Fitting a minibinder to a helical face of DpsA

A binder for this site on the DpsA protein has to cover a strip of hydrophobic side chains while accommodating the charged and polar groups around it. Burying nonpolar surface is generally favorable, but taking water away from a charge is costly unless a partner replaces it. All structures and binding effects described here are computed, and none is measured.

Target sequence: MEPFLRGGLLTPIDDISVEAPASNEFNIFLHFVNVLEGIKTQIKNVHWASLKLPNRDKRGAHLYLDDFVEVVGDFQDTVAESATGITGISFDFNTVHGIAFNASSTAELMEYIKSKTIEFYNSLPTSAMYAGIKSETETFINNIVIYIYRFRLTE

Starting binder sequence: SEEERREELRELLREEIEDALAKPEALVEFMRELREDGPDEFLSVLTEVIEAVVDNPDASEETRESAREVLRLASQ

Computed backbone of the complex, before any changes:
Amino acid sequence: MEPFLRGGLLTPIDDISVEAPASNEFNIFLHFVNVLEGIKTQIKNVHWASLKLPNRDKRGAHLYLDDFVEVVGDFQDTVAESATGITGISFDFNTVHGIAFNASSTAELMEYIKSKTIEFYNSLPTSAMYAGIKSETETFINNIVIYIYRFRLTE
Amino acid sequence: SEEERREELRELLREEIEDALAKPEALVEFMRELREDGPDEFLSVLTEVIEAVVDNPDASEETRESAREVLRLASQ
């Protein structure tokens, strides 16, 4: 199967030859769930502050981000469920608080989201247990690119 | 499935492609970035959608010409 991403400069994480215990693999997922929580927060910040954006970016931020935050939330649920399904480890009641970042345009926002999602994708082991979450992540990357397309080309 | 993912992407891009073709330089740049970084699947489907515009009798000649020029430039 052709690689989903062309990464000429990427170093595959699984080449490190570190076979993480189940708890280390869970922490990869937990971290990304926290990244996605911060992303949902910042999507809402940009959406609610959209009147401060240039007119070109204002329409996209008003029109599309409310829908996109739902796409992110659905994927976040999938990541969390996969973490438990793969590792057997359950989330605790007080471990997801979000990782903050700043983005003040749709372009900055989408580049951060794309970068973090690719980082997660590349961090996943190559074994068959991870094939499902890898496929779901590829779908989410397509959704990121759709929204970049929308912000950049349809206004 | 991969087939379902491609069809969903195709439907979404069809709805928006004429707006994108109104900005042909930006669309070429976007396609060149996809060629560099991927995903390859997205570029493949986007290319198919633009090719369909070339053959679409309901599209304006200006839109069809933009599609032809985008395909030519993005392949370079």

The binder has 76 residues and meets the target with three helices and their connecting loops. Every residue named with a number above 100 is the target's, and the rest are the binder's. Each round edits the best design so far, called the incumbent.

Round 1. Ala26, in the binder's second helix, grazes target Leu153. If the incumbent acquires A26N, which way does binding move?

Prediction: Downward, most likely, so the incumbent stays. Asn26 only brushes target Arg152, and Glu16 loses a backbone hydrogen bond to target Tyr149. The amide may be adding polarity without finding a partner.

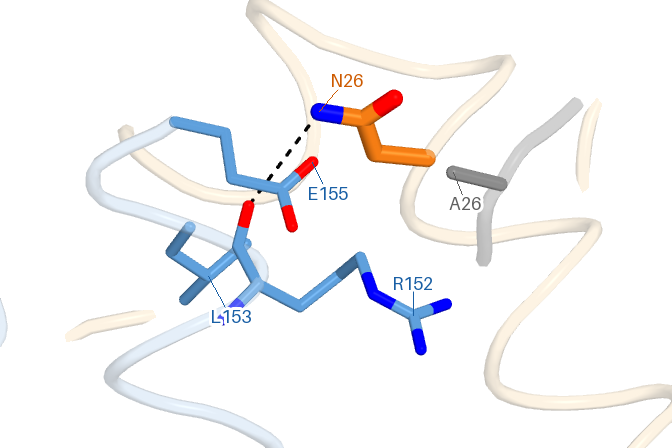
A26N is shown with the old side chain in gray, the new one in orange, and target Arg152, Leu153 and Glu155 in blue. Dashes in these pictures mark polar contacts in a single prediction; the text follows the consensus of the predictions, so the two can differ.

Round 2. Leu13, in the first helix, rests against target Tyr149. Suppose L13F is introduced. What happens to binding?

Prediction: Binding falls sharply, and the edit is dropped. The variant cannot be placed reliably on the target. The rigid ring may fit poorly in a space that suits leucine.

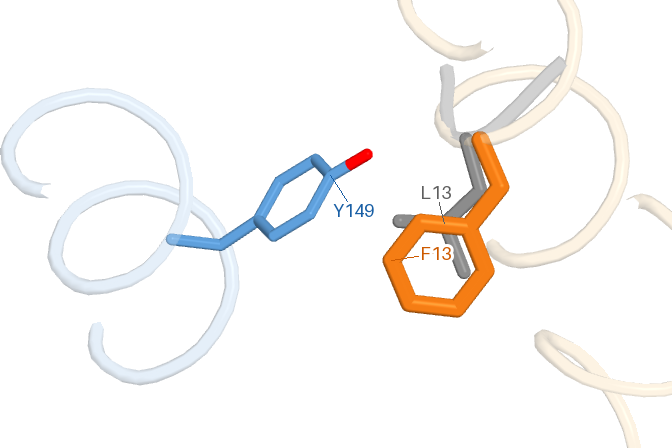
L13F is shown beside target Tyr149.

Round 3. Leu12, also in the first helix, lies against target Ile146. Does L12A weaken binding?

Prediction: No, it strengthens it, and L12A joins the incumbent. Ala12 only skims Ile146, while Arg5 gains packing against target Glu138. A smaller side chain perhaps lets the helix settle better.

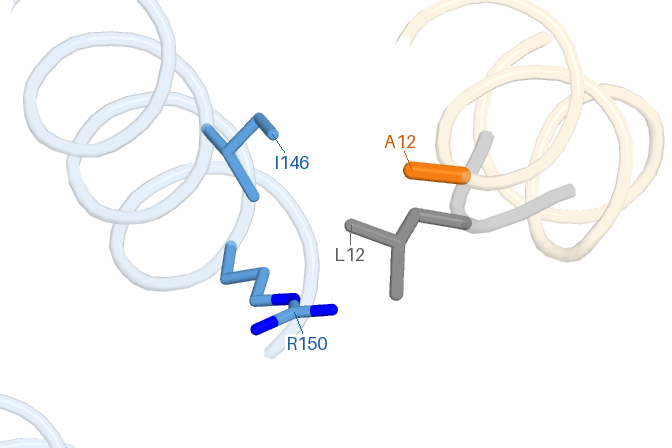
L12A is shown with target Ile146 and Arg150.

Round 4. Arg5, in the first helix, forms a salt bridge with target Glu138, hydrogen-bonds to Ser135, and packs against Glu138 and Thr139. Where would R5M take binding?

Prediction: Far downward, so Arg5 stays. No dependable bound arrangement emerges. Methionine is long but uncharged, which suggests that arginine's polar contacts matter.

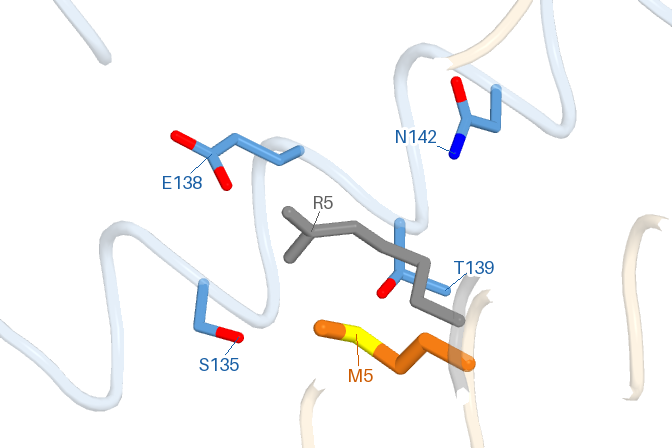
R5M is shown with target Ser135, Glu138, Thr139 and Asn142.

Round 5. Val54, in the third helix, has no lasting contact with the target. What happens to binding with V54A?

Prediction: Binding decreases, and Val54 is kept. Alanine makes no stable contact either, so the interface contacts do not explain the loss.

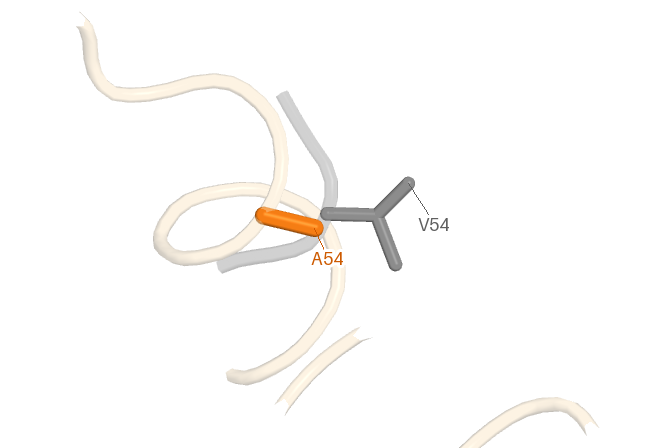
V54A is shown with no target residue near enough to draw.

Round 6. Leu34, in the second helix, lightly touches target Val145. Does L34E weaken binding?

Prediction: Yes, severely, and the edit is discarded. The complex has no trustworthy geometry. A carboxylate may be costly beside the hydrophobic strip, or it may disturb the binder's own packing.

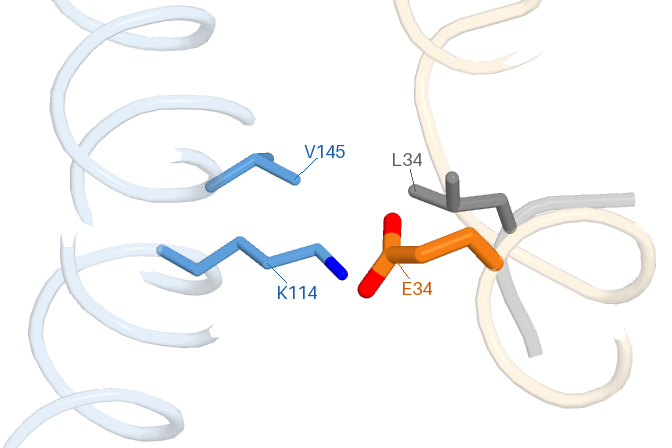
L34E is shown with target Lys114 and Val145.

Round 7. Glu33, in the second helix, forms a salt bridge with target Arg152. If the incumbent takes on E33A, which way does binding go?

Prediction: Downward, most likely, so Glu33 remains. Ala33 holds no steady contact, and Pro39 loses its packing against target Ile141. The missing charge pair is the probable cause.

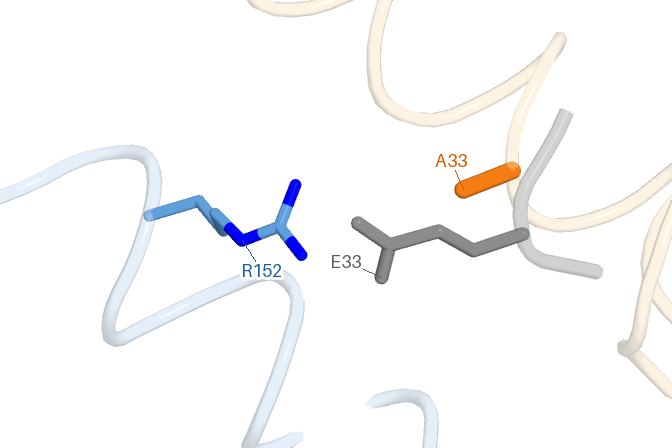
E33A is shown beside target Arg152.

Round 8. Arg5 still engages target Ser135, Glu138 and Thr139. Suppose the edit is R5H. What happens to binding?

Prediction: Binding drops steeply, and the incumbent stands. The variant finds no convincing placement. Histidine is shorter and mostly neutral, so like methionine it probably cannot replace the salt bridge.

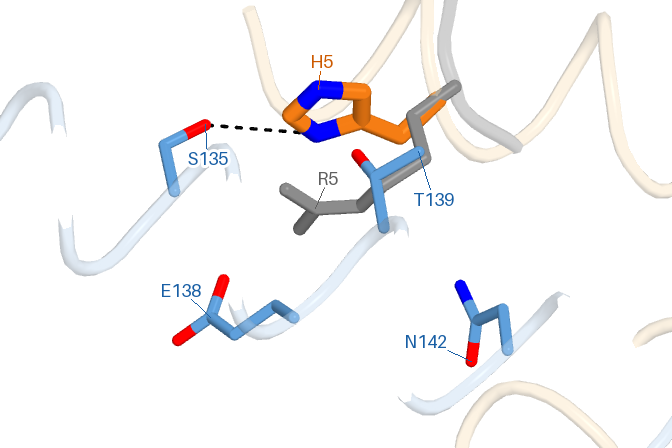
R5H is shown with target Ser135, Glu138, Thr139 and Asn142.

Round 9. Pro39, in the loop before the third helix, sits against target Ile141 and Val145. Does P39L weaken binding?

Prediction: No, it strengthens it, and the incumbent now carries L12A + P39L. Leu39 lightly touches target Lys114, Ile118, Ile141 and Val145. Leu13 gains a backbone hydrogen bond to Tyr149, and Glu16 and Asp19 gain packing against Thr154, although Glu41 loses its hydrogen bond to Asn142. Leucine's longer nonpolar reach, or a freer loop, may improve how the binder sits.

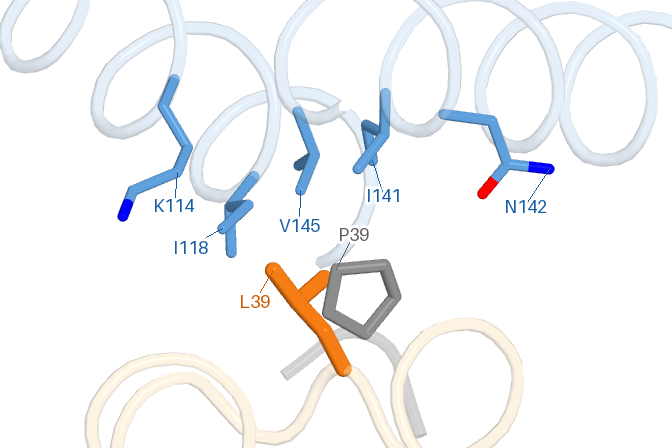
P39L is shown with target Lys114, Ile118, Ile141 and Val145.

Round 10. Leu13 now meets target Tyr149 through both packing and a backbone hydrogen bond. Which way would L13F move binding in this incumbent?

Prediction: Downward, most likely, so leucine stays. Phe13 keeps both contacts, and Lys23 gains a hydrogen bond to the backbone of target Glu155. However, the salt bridge from Glu16 to Arg150 disappears, as does the packing of Asp19 on Thr154 and Phe30 on Val145. The ring seems better tolerated than in round 2, but at the expense of other contacts.

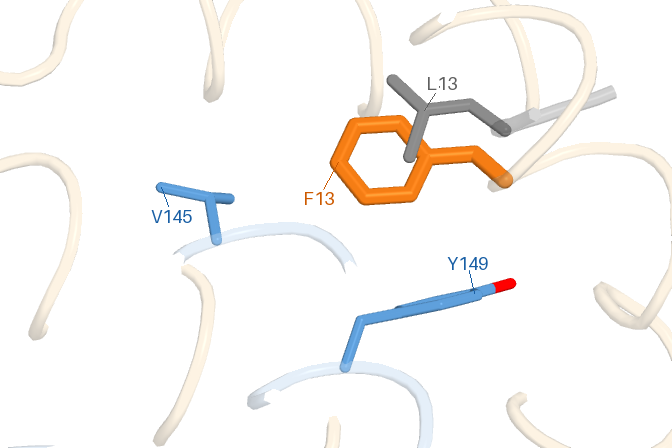
L13F is shown with target Val145 and Tyr149.

Round 11. Ala20, in the first helix, touches target Tyr149 and Leu153. Phe30, in the second, nestles against both, as well as Val145 and Ile148. What happens to binding with A20V + F30N?

Prediction: Binding decreases greatly, and neither edit is kept. No reliable complex emerges. Losing the ring's broad hydrophobic contact is a plausible cause, but valine may also crowd its neighbors, and the effects cannot be separated.

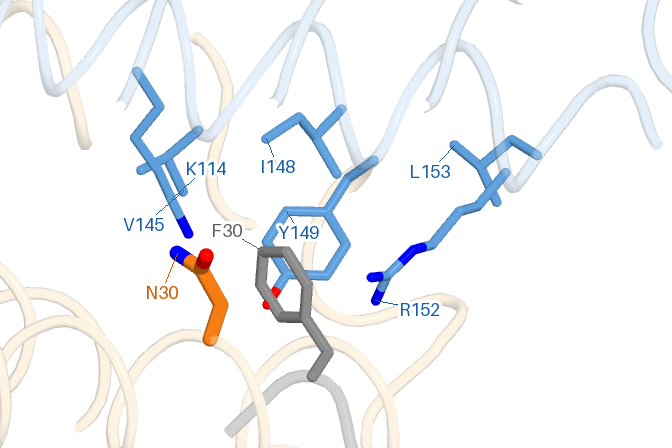
F30N is shown with target Val145, Ile148, Tyr149 and Leu153.

Round 12. Phe30 covers those same four target residues, while Leu39 brushes Lys114, Ile118, Ile141 and Val145. Does F30V + L39S weaken binding?

Prediction: Yes, by a wide margin, so the incumbent holds. The binder's position becomes uncertain. Both edits remove nonpolar surface, and either or both could be responsible.

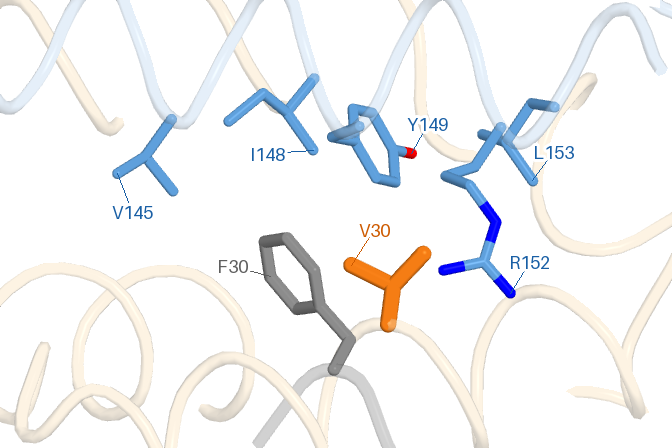
F30V is shown with target Val145, Ile148, Tyr149 and Leu153.

Round 13. Ala26 still makes glancing contact with target Leu153. If the present incumbent acquires A26N, where does binding go?

Prediction: Downward, most likely, and alanine is retained. Asn26 grazes target Arg152 and Glu155. Lys23 gains a hydrogen bond to the Glu155 backbone but leaves Leu153, while Glu16 and Asp19 stop packing against Thr154. As in round 1, asparagine appears to unsettle nearby contacts for little return.

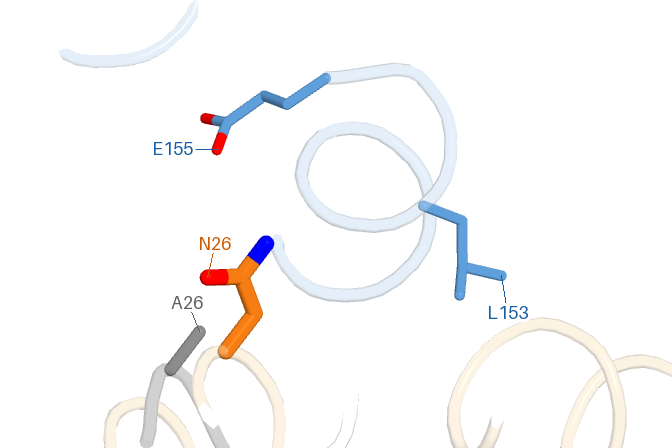
A26N is shown with target Leu153 and Glu155.

Round 14. Glu16, in the first helix, forms a salt bridge with target Arg150 and leans on Thr154. Phe42, in the third, lies across Asn142, Val145 and Ile146. Suppose E16H + F42A is introduced. What happens to binding?

Prediction: Binding increases, and both edits enter the incumbent. His16 keeps only the Thr154 contact, and Ala42 only Val145. New packing appears between Leu9 and Asn142, Leu34 and Val145, and Asp37 and Lys114, while Asp19 leaves Thr154 and Lys23 leaves Leu153. Removing the ring might let the neighbors approach more closely, but neither edit can be credited alone.

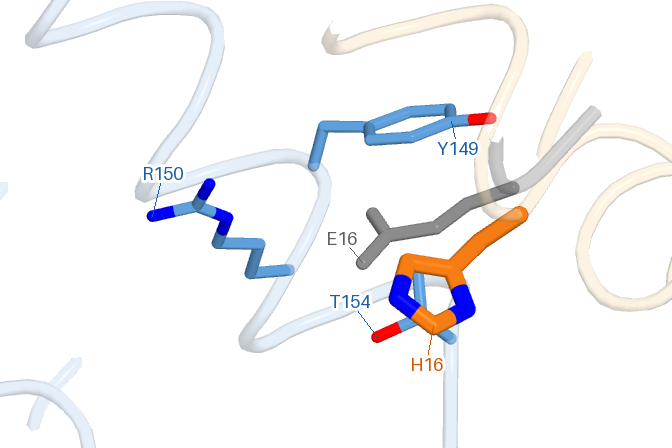
E16H is shown with target Tyr149, Arg150 and Thr154.

Round 15. Ala20 now rests on target Tyr149, and Leu39 on Ile118 and Ile141. Does A20G + L39R weaken binding?

Prediction: Yes, drastically, and the pair is rejected. The variant has no credible docked position. Glycine may loosen the helix, and arginine brings a charge to a nonpolar patch near target Lys114, so either could account for the loss.

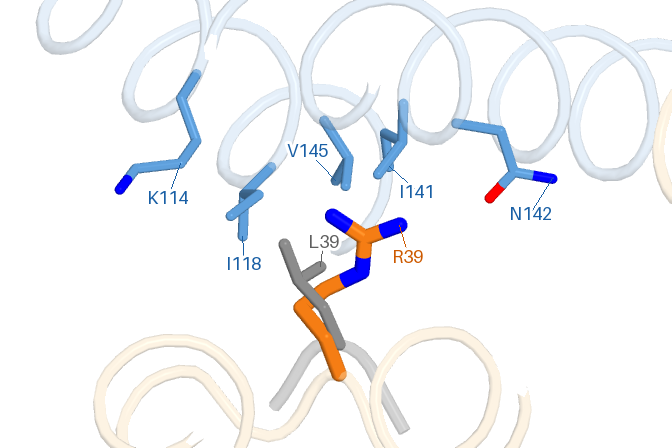
L39R is laid onto the earlier design's pose, with target Lys114, Ile118, Ile141 and Val145.

Round 16. Ala42 sits against target Val145. If the incumbent acquires A42P, which way does binding move?

Prediction: Probably nowhere, so Ala42 stays. Pro42 keeps the Val145 contact, and Glu41 gains a hydrogen bond to Asn142 as Arg5 loses one to Ser135. These changes may cancel, and proline is often tolerated near the start of a helix.

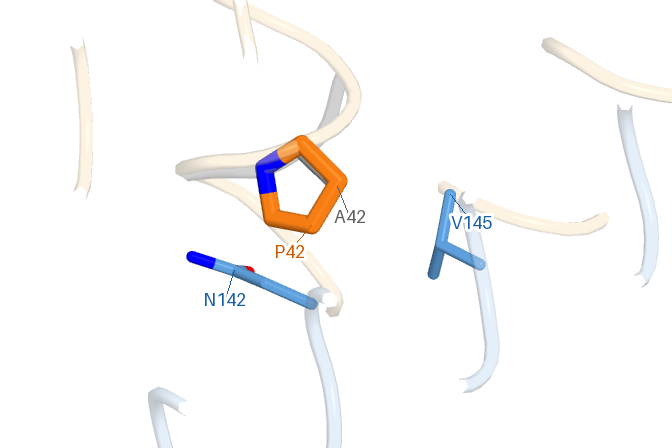
A42P is shown with target Asn142 and Val145.

Round 17. Ala12 now packs against target Ile146. What happens to binding when A12E is introduced?

Prediction: Binding stays about level, and the incumbent is unchanged. Glu12 keeps the Ile146 contact and adds a salt bridge to target Arg150. The cost of stripping water from the charges may offset their attraction.

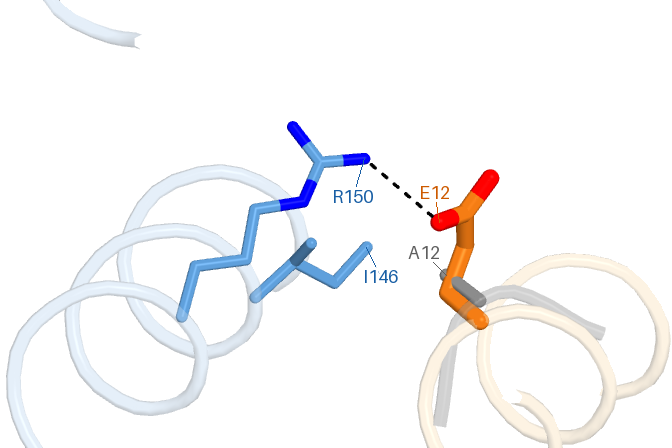
A12E is shown with target Ile146 and Arg150.

The best design overall is the incumbent from round 14, carrying L12A + E16H + P39L + F42A. Its interface is modelled with confidence, and it is predicted to bind far better than the start.

Final binder sequence: SEEERREELREALREHIEDALAKPEALVEFMRELREDGLDEALSVLTEVIEAVVDNPDASEETRESAREVLRLASQ

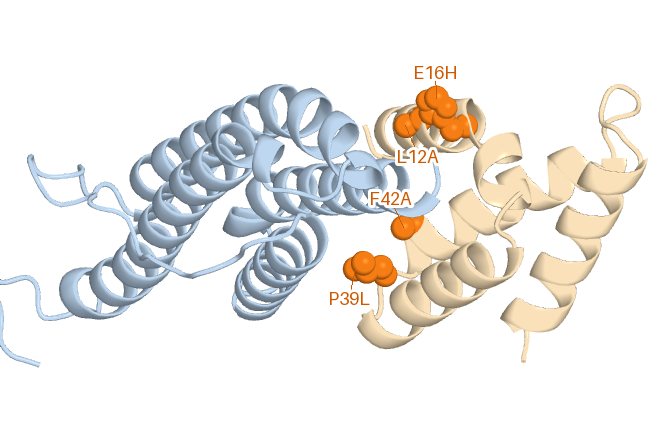
The final complex is shown with the target in pale blue, the binder in pale orange, and the side chains that differ from the start as orange spheres.

The predictions favor a binder that covers the target's hydrophobic strip and pairs with the charges along its edges. Position 5 calls for arginine, which reaches target Glu138 and Ser135, and position 33 for an acidic side chain facing Arg152. Asp37 also pairs with target Lys114, though its contribution is untested. Leucine is preferred at position 13 against Tyr149, at 34 against Val145, and at 39 against Ile118 and Ile141. Phe30 spans four target residues and Ala20 sits on Tyr149, and both look worth keeping, although the evidence comes only from paired edits.

Elsewhere, less bulk is favored or tolerated. Position 12 does better with alanine than with leucine and also accepts glutamate, while position 42 accepts alanine or proline alongside His16. The predictions argue against methionine or histidine at 5, phenylalanine at 13, asparagine at 26, glutamate at 34, and trimming Val54, even though it lies away from the interface. An extra salt bridge to target Arg150 from position 12 brings no predicted gain.